The target is the B box-type domain-containing protein of Crassostrea gigas.

Target sequence: MDPRTCAQDVHRCDLCETAIVHSYCDFCHVNLCKPCILDHILDEYEKHKIVPFQERRSTLIYPNCGKHPQKNCELQCRECGTFVCSSCMASDQHKGHSFVEVREVYKTNKDIIEKDTKEYENLIFHKYEQIVLDLENQLANLDGGYEKLTTTMSKQGEQ

Starting minibinder sequence: SSREERIRKYLRIAFRRIRAGEPVVMDEEEERLYEELLREEGIDLSRYSPLERLILARVVEVFLRSGASRSEIAEALRVVVMVFEERRQ

Modelled complex:
């Protein structure tokens, strides 16, 4: 069932989080509103393939292995968390490691993996915002102390 | 705060790619840097679940390819690990 045909399933831009989706990047797997397309494609570290939202790929696409260009990275190393091809699996770099087919993991545990990933995302962003807010408060307290010191020195010098 | 904006942006991208099922593929140089960063931060992958290991790998991969500094990557890794350790308690 293609979710883009559901009239009640409103998709929003993943960058601004407010505007209704217009396009999709098949390489980054992000929903894009029209204004955010330019900001997204100017991100120099990522390859981009912008398609109309209705033409987006809804299935997992495995990239070719950089070390073994004729092979796809369809396996995940359990120890490293990275995706590898069958030849990388046999390499010294992953010696003694265990592997799973990525398609099998997602097929078996799709809903649980998506829920757990979202929970980690929320927790990590909340923690980071707490750290940033704590630093801003510490800086404001230091600035207040500095202003108090300079006022005192100015009064002393007026004599 | 452009540093903070970059870190938020890269974390957001990392999690969207994880949810989309995008594989984490690193070349030899990137894998070497990944292992070095984990060692420097005292991160023992054997403590973590496959999903937690995937999060660590994706964060480093996205930040490296974004041209983030080592200190930016270390800051992100520390926040991620703080959350992982808090959930165990």
């Amino acid at each position: 069932m293609d979710p883009r045909t559901c009239a009640q399933d409103v998709h929003r831009c993943d960058l601004c989080e407010t505007a209704i989706v217009h396009s999709y990047c098949d390489f980054c797997h992000v929903n894009l509103c029209k204004p955010c397309i330019l900001d997204h494609i100017l991100d120099e570290y990522e390859k981009h393939k912008i398609v109309p939202f209705q033409e987006r790929r809804s299935t997992l696409i495995y990239p070719n292995c950089g070390k073994h260009p004729q092979k796809n990275c369809e396996l995940q190393c359990r120890e490293c968390g990275t995706f590898v091809c069958s030849s990388c699996m046999a390499s010294d770099q992953h010696k003694g490691h265990s592997f799973v087919e990525v398609r099998e993991v997602y097929k078996t545990n799709k809903d649980i993996i998506e829920k757990d990933t979202k929970e980690y995302e929320n927790l990590i962003f909340h923690k980071y915002e707490q750290i940033v807010l704590d630093l801003e408060n510490q800086l404001a307290n230091l600035d207040g102390g500095y202003e108090k010191l300079t006022t005192t020195m100015s009064k002393q010098g007026e004599q | 705060s452009s540093r903070e904006e970059r870190i938020r942006k890269y974390l957001r991208i990392a999690f969207r790619r994880i949810r989309a099922g995008e594989p984490v593929v690193m070349d030899e140089e990137e894998e070497r840097l990944y292992e070095e960063l984990l060692r420097e931060e005292g991160i023992d992958l054997s403590r973590y679940s496959p999903l937690e290991r995937l999060i660590l790998a994706r964060v480093v991969e996205v930040f490296l390819r974004s041209g983030a500094s080592r200190s930016e990557i270390a800051e992100a890794l520390r926040v991620v690990v703080m959350v992982f350790e808090e959930r165990r308690q």

All structures and binding outcomes here come from prediction, and none has been measured.

## Variant 1

Changing valine 24 to isoleucine and leucine 45 to methionine is likely neutral for binding relative to the reference, the starting design. Both binder positions lie in loops and make no lasting contact with the target before or after. The substitutions are dropped.

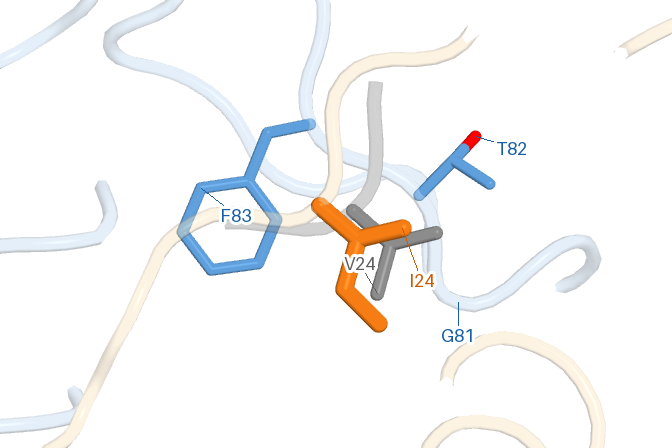
Valine 24 to isoleucine near target Gly81, Thr82 and Phe83, with the old side chain gray, the new one orange and the target's residues blue. Each close-up shows one of several predicted models, with close polar atoms joined by dashes; a bond that most other predictions lack is treated as absent in the text.

## Variant 2

For glutamate 31 to methionine, the binding outlook is likely neutral. Neither side chain engages the target consistently from this position in binder helix 2. Elsewhere, binder Arg17 settles against target Tyr45, but the reference stands.

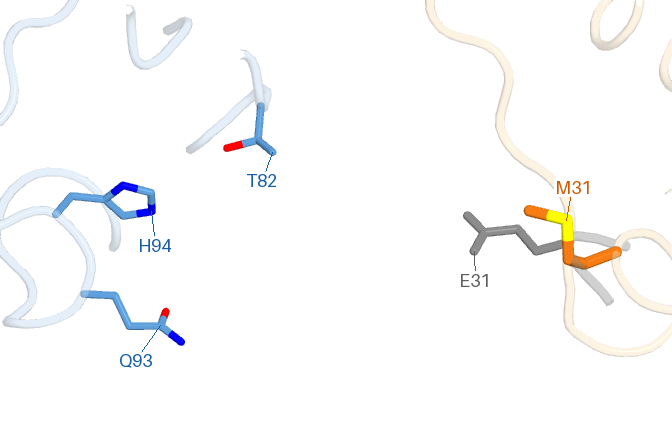
Glutamate 31 to methionine, with target Thr82, Gln93 and His94.

## Variant 3

Arginine 53 to glutamine with arginine 87 to aspartate probably leaves affinity unchanged. Binder position 53 stays clear of the target. In helix 4, binder Arg87 forms a salt bridge with target Glu119, hydrogen-bonds to Tyr120 and lies along Tyr120 and Leu123, whereas the short aspartate only grazes the last two. Binder Glu22 also leaves target His29. These contacts appear dispensable here, though neither substitution is kept.

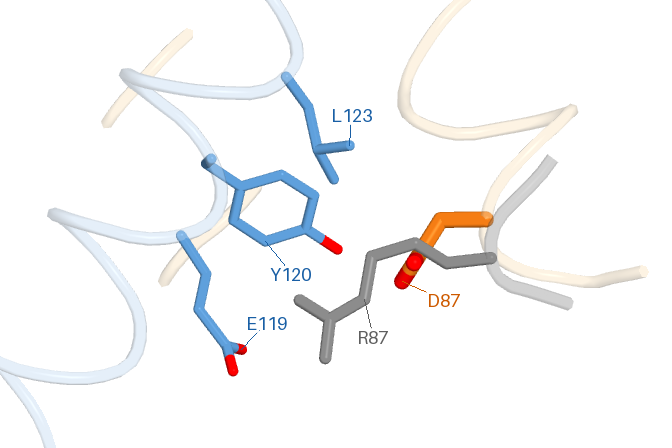
Arginine 87 to aspartate, with target Glu119, Tyr120 and Leu123.

## Variant 4

With phenylalanine 15 to glutamate and arginine 17 to histidine, the binder's predicted hold on the target is weaker. The variant cannot be placed reliably, so its contacts are unknown. In the reference, Phe15 of binder helix 1 rests against target Thr117, Tyr120, Glu121 and Ile124, while binder Arg17 only brushes target Cys28 and Tyr45. Replacing a ring with a negative charge beside target Glu121 is the more plausible cause, but the substitutions are not separated. Both are discarded.

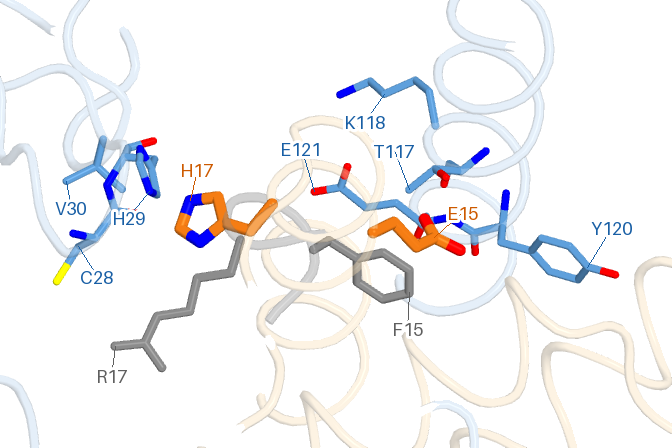
Phenylalanine 15 to glutamate and arginine 17 to histidine, laid onto the earlier design's pose, with target Cys28, His29, Thr117, Tyr120 and Glu121.

## Variant 5

Glutamate 28 to glycine plus leucine 51 to methionine leaves predicted binding flat against the reference. In binder helix 3, Leu51 touches target Asp116 and Tyr120. Methionine keeps Tyr120 and trades Asp116 for Ile113, suggesting that either nonpolar side chain suits the tyrosine. In helix 2, binder Gly28 comes faintly into contact with target Lys67, which also gains a salt bridge from binder Glu31. Neither substitution is retained.

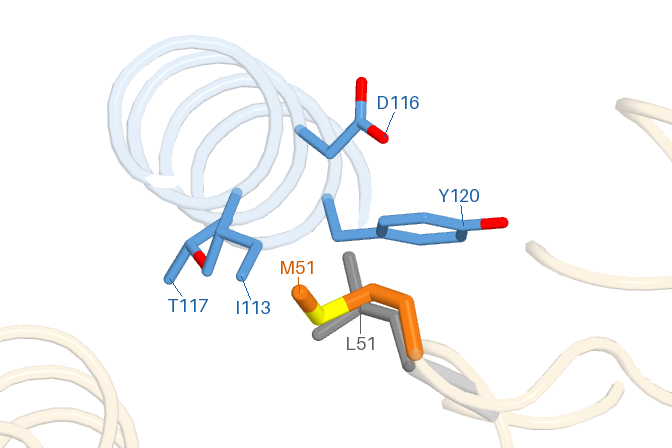
Leucine 51 to methionine, with target Ile113, Asp116, Thr117 and Tyr120.

## Variant 6

Arginine 53 to lysine is likely neutral for binding relative to the reference. This helix 3 position keeps its charge and still has no stable partner on the target. Binder Glu22 loses its hydrogen bond to target His29 at no apparent cost. The arginine stays.

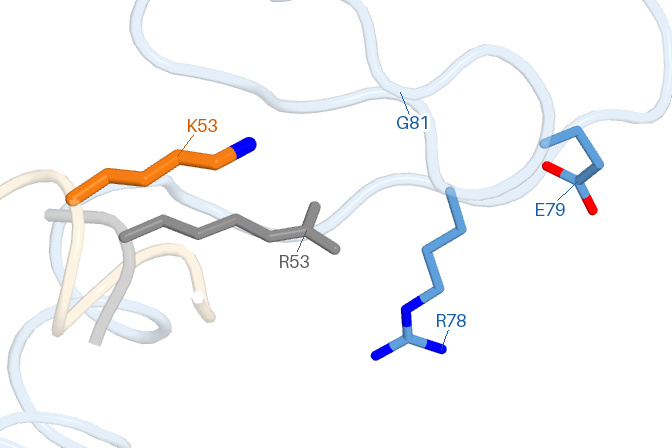
Arginine 53 to lysine, with target Arg78, Glu79 and Gly81.

## Variant 7

The binding outlook for proline 23 to isoleucine with glutamate 75 to arginine is likely neutral. In the binder's loop, Pro23 touches target Phe83, and isoleucine extends this to Tyr62, Pro63, Cys73 and Val102, a largely nonpolar patch. In helix 4, the arginine gives up binder Glu75's hydrogen bond to target Tyr128 and only skims that ring and Leu135. Binder Glu4 now hydrogen-bonds to target Tyr128, and binder Glu31 to target Thr82 and His94. Gains and losses may cancel, and the reference is unchanged.

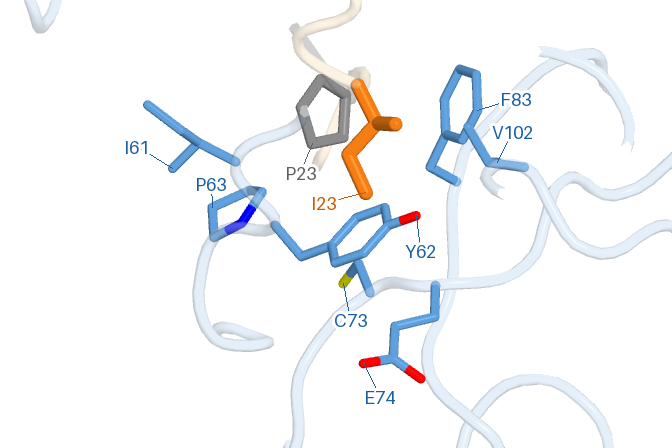
Proline 23 to isoleucine, with target Tyr62, Pro63, Cys73, Phe83 and Val102.

## Variant 8

Proline 23 to valine with arginine 65 to tyrosine is expected to do little for affinity. Binder Val23 reaches target Tyr62, Pro63 and Val102 as well as Phe83. In helix 3, binder Tyr65 keeps the arginine's contact with target Tyr45 and adds Lys47. Binder Leu45 and Leu54 also meet target Cys80 and Phe83, respectively. Broader contact again brings no predicted benefit, and the pair is dropped.

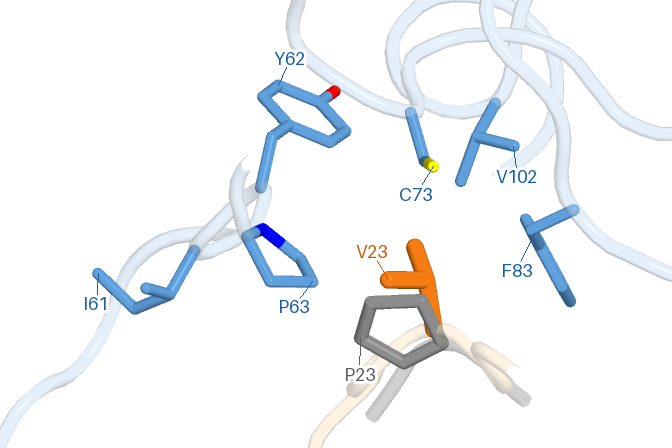
Proline 23 to valine, with target Tyr62, Pro63, Phe83 and Val102.

## Variant 9

In the arginine 17 to lysine variant, the binder's modelled grip is about the same. Where the arginine has only glancing contacts, binder Lys17 lies against target His29 and Tyr45 and hydrogen-bonds to Tyr45 and the backbone of Phe27. Such bonds may do little more than replace those to water. The substitution is not adopted.

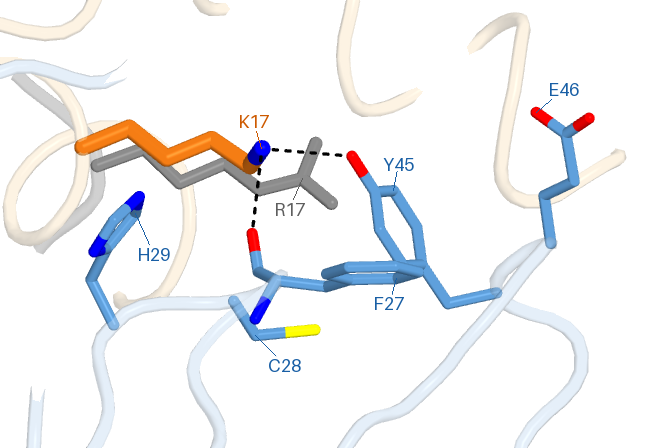
Arginine 17 to lysine, with target Phe27, Cys28, His29 and Tyr45.

## Variant 10

Arginine 19 to glutamine plus arginine 65 to phenylalanine keeps predicted binding level with the reference. In helix 1, binder Gln19 still touches target Thr117 and turns the salt bridge with Glu121 into a hydrogen bond. It also removes a positive charge near target Lys118, which may compensate, as may a new salt bridge from binder Arg12 to target Glu121. Binder Phe65 preserves the contact with target Tyr45. The reference stands.

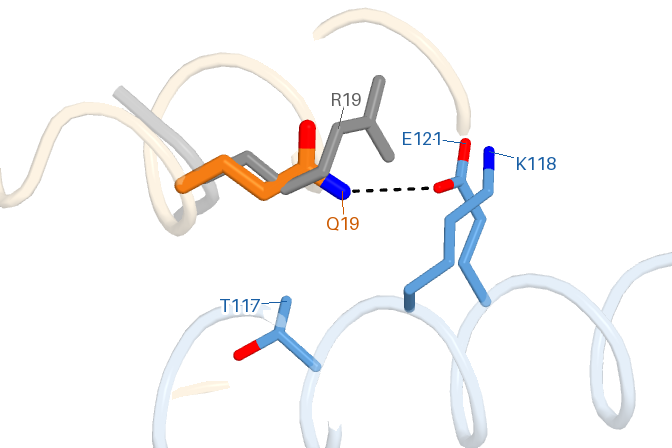
Arginine 19 to glutamine, with target Thr117, Lys118 and Glu121.

## Variant 11

Glutamate 22 to glutamine with leucine 54 to serine is likely to be strongly beneficial for binding. In the binder's loop, Glu22 hydrogen-bonds to target His29. Glutamine instead rests against target Ile61 and hydrogen-bonds to its backbone, perhaps because an amide can both donate and accept such bonds. Binder Arg16 picks up target His29, and binder Arg19 reaches target Glu114.

Position 54, in binder helix 3, has no persistent target contact with either residue, although a small polar side chain could alter how the binder sits. The gain cannot be assigned to one substitution. Both carry forward in the new reference.

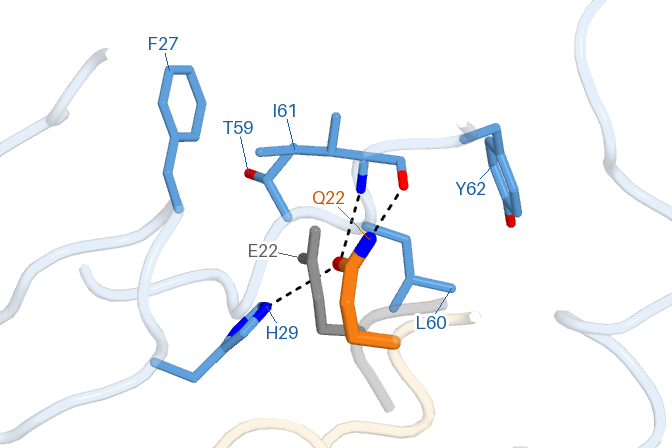
Glutamate 22 to glutamine, with target His29, Thr59, Leu60, Ile61 and Tyr62.

## Variant 12

For arginine 16 to phenylalanine with valine 25 to isoleucine, the binding outlook is likely negative. In helix 1, binder Arg16 forms a salt bridge with target Asp14 and touches His29 and Val30. Phenylalanine stays near Asp14 and Val30 and trades His29 for Leu15, but cannot pair with the charge. In the loop, binder Ile25 meets target Pro63 and Cys73 just as valine does.

The lost salt bridge is a reasonable suspect, though contacts also vanish between binder Gln22 and target Ile61, and between binder Arg19 and target Glu114. The pair is rejected.

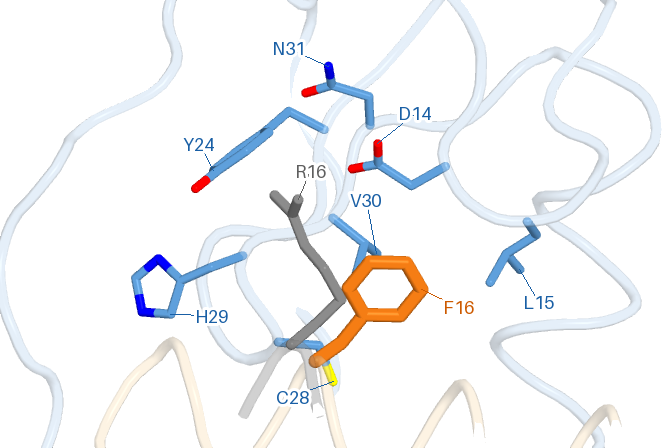
Arginine 16 to phenylalanine, with target Asp14, Leu15, His29 and Val30.

## Variant 13

Arginine 16 to lysine probably makes no difference to affinity. Binder Lys16 retains the salt bridge with target Asp14 and the contacts with His29 and Val30. Together with the phenylalanine variant, this suggests that a positive charge on a flexible side chain is what suits the site. The reference keeps arginine.

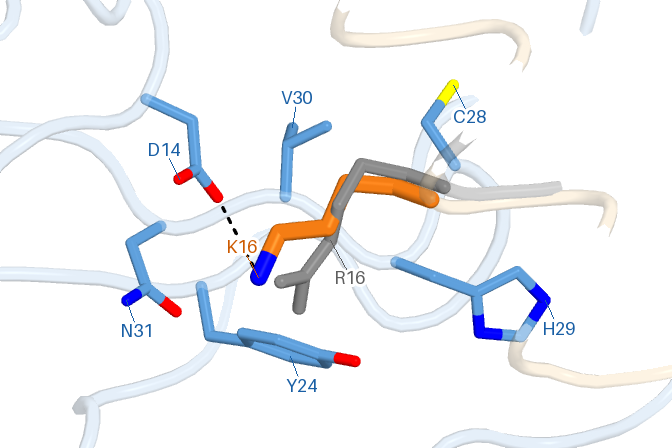
Arginine 16 to lysine, with target Asp14, His29 and Val30.

## Variant 14

With arginine 53 to lysine, now on the Gln22 and Ser54 background, the binder's predicted hold is weaker. Unlike the arginine, binder Lys53 engages the target, touching Glu79 and hydrogen-bonding to the backbone of Arg78. However, binder Gln22 loses contact with target Ile61, and binder Arg19 loses target Glu114 and a backbone hydrogen bond to Tyr106.

The same substitution is neutral in variant 6, so the cost may lie in disturbing contacts that the starting design lacks. Arginine is retained.

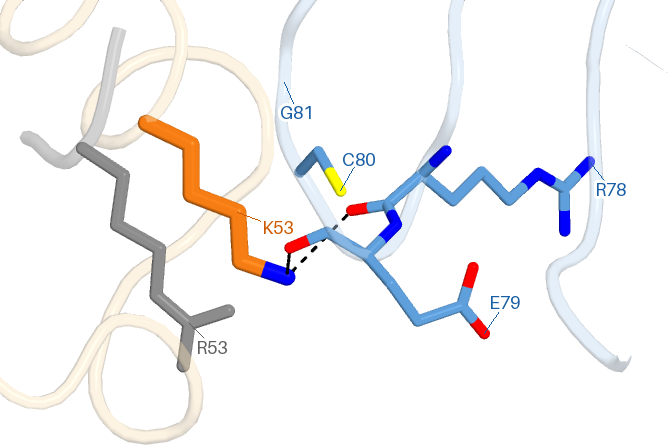
Arginine 53 to lysine, with target Arg78, Glu79, Cys80 and Gly81.

## Variant 15

Phenylalanine 15 to histidine plus glutamate 86 to aspartate sends predicted binding sharply down from the reference. Binder His15 hydrogen-bonds to target Glu121 but gives up Thr117, Tyr120 and Ile124. In helix 4, the shorter binder Asp86 loses the salt bridge to target Lys127, and binder Glu75 and Met82 lose contact with target Tyr128 and Ile131, respectively.

Both variants with a polar residue at binder position 15 fare poorly, which points to a need for nonpolar bulk, although each carries a second substitution. Neither change is kept.

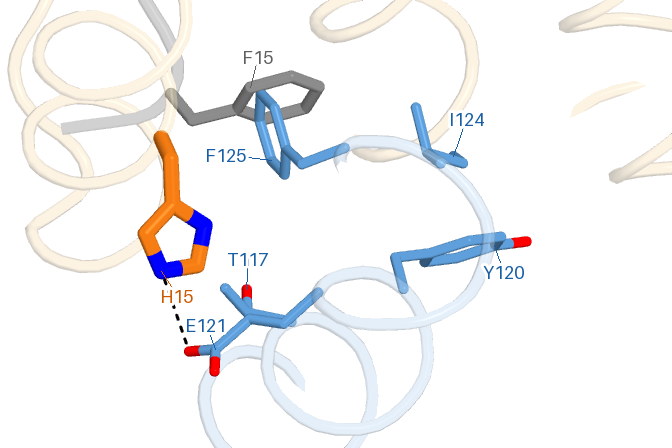
Phenylalanine 15 to histidine, with target Thr117, Tyr120, Glu121 and Ile124.

## Variant 16

Glutamate 4 to arginine is likely beneficial for binding relative to the reference. Near the start of helix 1, binder Glu4 touches target Tyr128 and Val132 but sits close to the negative Glu136. Arginine keeps Val132 and forms a salt bridge with Glu136, and turning repulsion into attraction plausibly explains the gain. Salt bridges also appear from binder Lys9 to target Asp39 and from binder Arg17 to target Glu44. This variant becomes the reference.

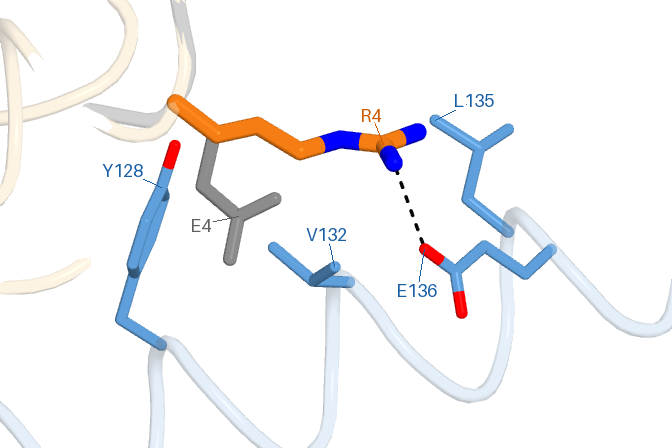
Glutamate 4 to arginine, with target Tyr128, Val132 and Glu136.

## Variant 17

The binding outlook for arginine 19 to lysine is likely neutral. Binder Arg19 forms salt bridges with target Glu114 and Glu121. Lysine keeps the bridge to Glu121 and still touches Glu114 and Thr117, with its charge still near Lys118. Binder Arg17 loses its bridge to target Glu44, so neither lost ion pair seems essential. The reference stands.

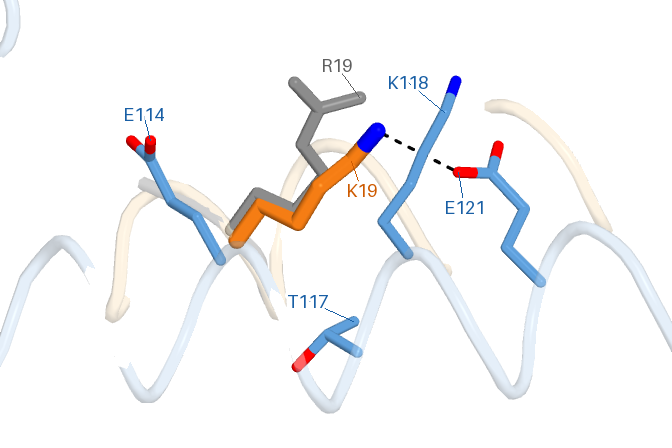
Arginine 19 to lysine, with target Glu114, Thr117, Lys118 and Glu121.

## The final design

The best design is variant 16, which combines glutamate 4 to arginine, glutamate 22 to glutamine and leucine 54 to serine. It is predicted to bind far better than the starting design, with a confidently modelled interface.

Final sequence: SSRRERIRKYLRIAFRRIRAGQPVVMDEEEERLYEELLREEGIDLSRYSPLERSILARVVEVFLRSGASRSEIAEALRVVVMVFEERRQ

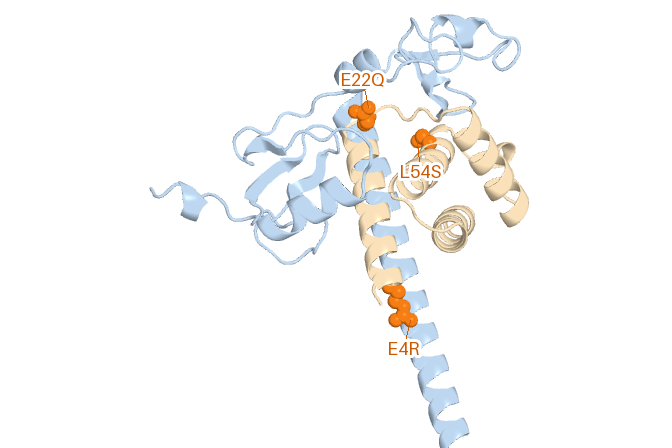
The whole final complex, with the target pale blue, the binder pale orange and the side chains that differ from the start as orange spheres.

## What the target wants

The predictions favor nonpolar coverage of the target helix bearing Tyr120, Ile124, Phe125 and Tyr128. Binder Phe15 appears central, accompanied by Leu51 (methionine is tolerated) and the untested Ile7, Leu11, Ile55, Val79, Val80, Val83 and Phe84.

Around that surface, they favor positive side chains facing the target's acidic residues: arginine at binder position 4 for target Glu136, and arginine or lysine at binder position 16 for target Asp14. They also favor binder Gln22, against the backbone of target Ile61, together with binder Ser54. Binder positions 19, 23, 65 and 87 look more permissive, at least on the starting background, and extra contacts alone do not ensure a predicted gain.

The predictions argue against glutamate at binder position 4, and against lysine at 53 once Gln22 and Ser54 are present. Less certainly, since the evidence comes from paired substitutions, they disfavor a polar residue at binder position 15, an aromatic at 16, and shortening binder Glu86 out of reach of target Lys127.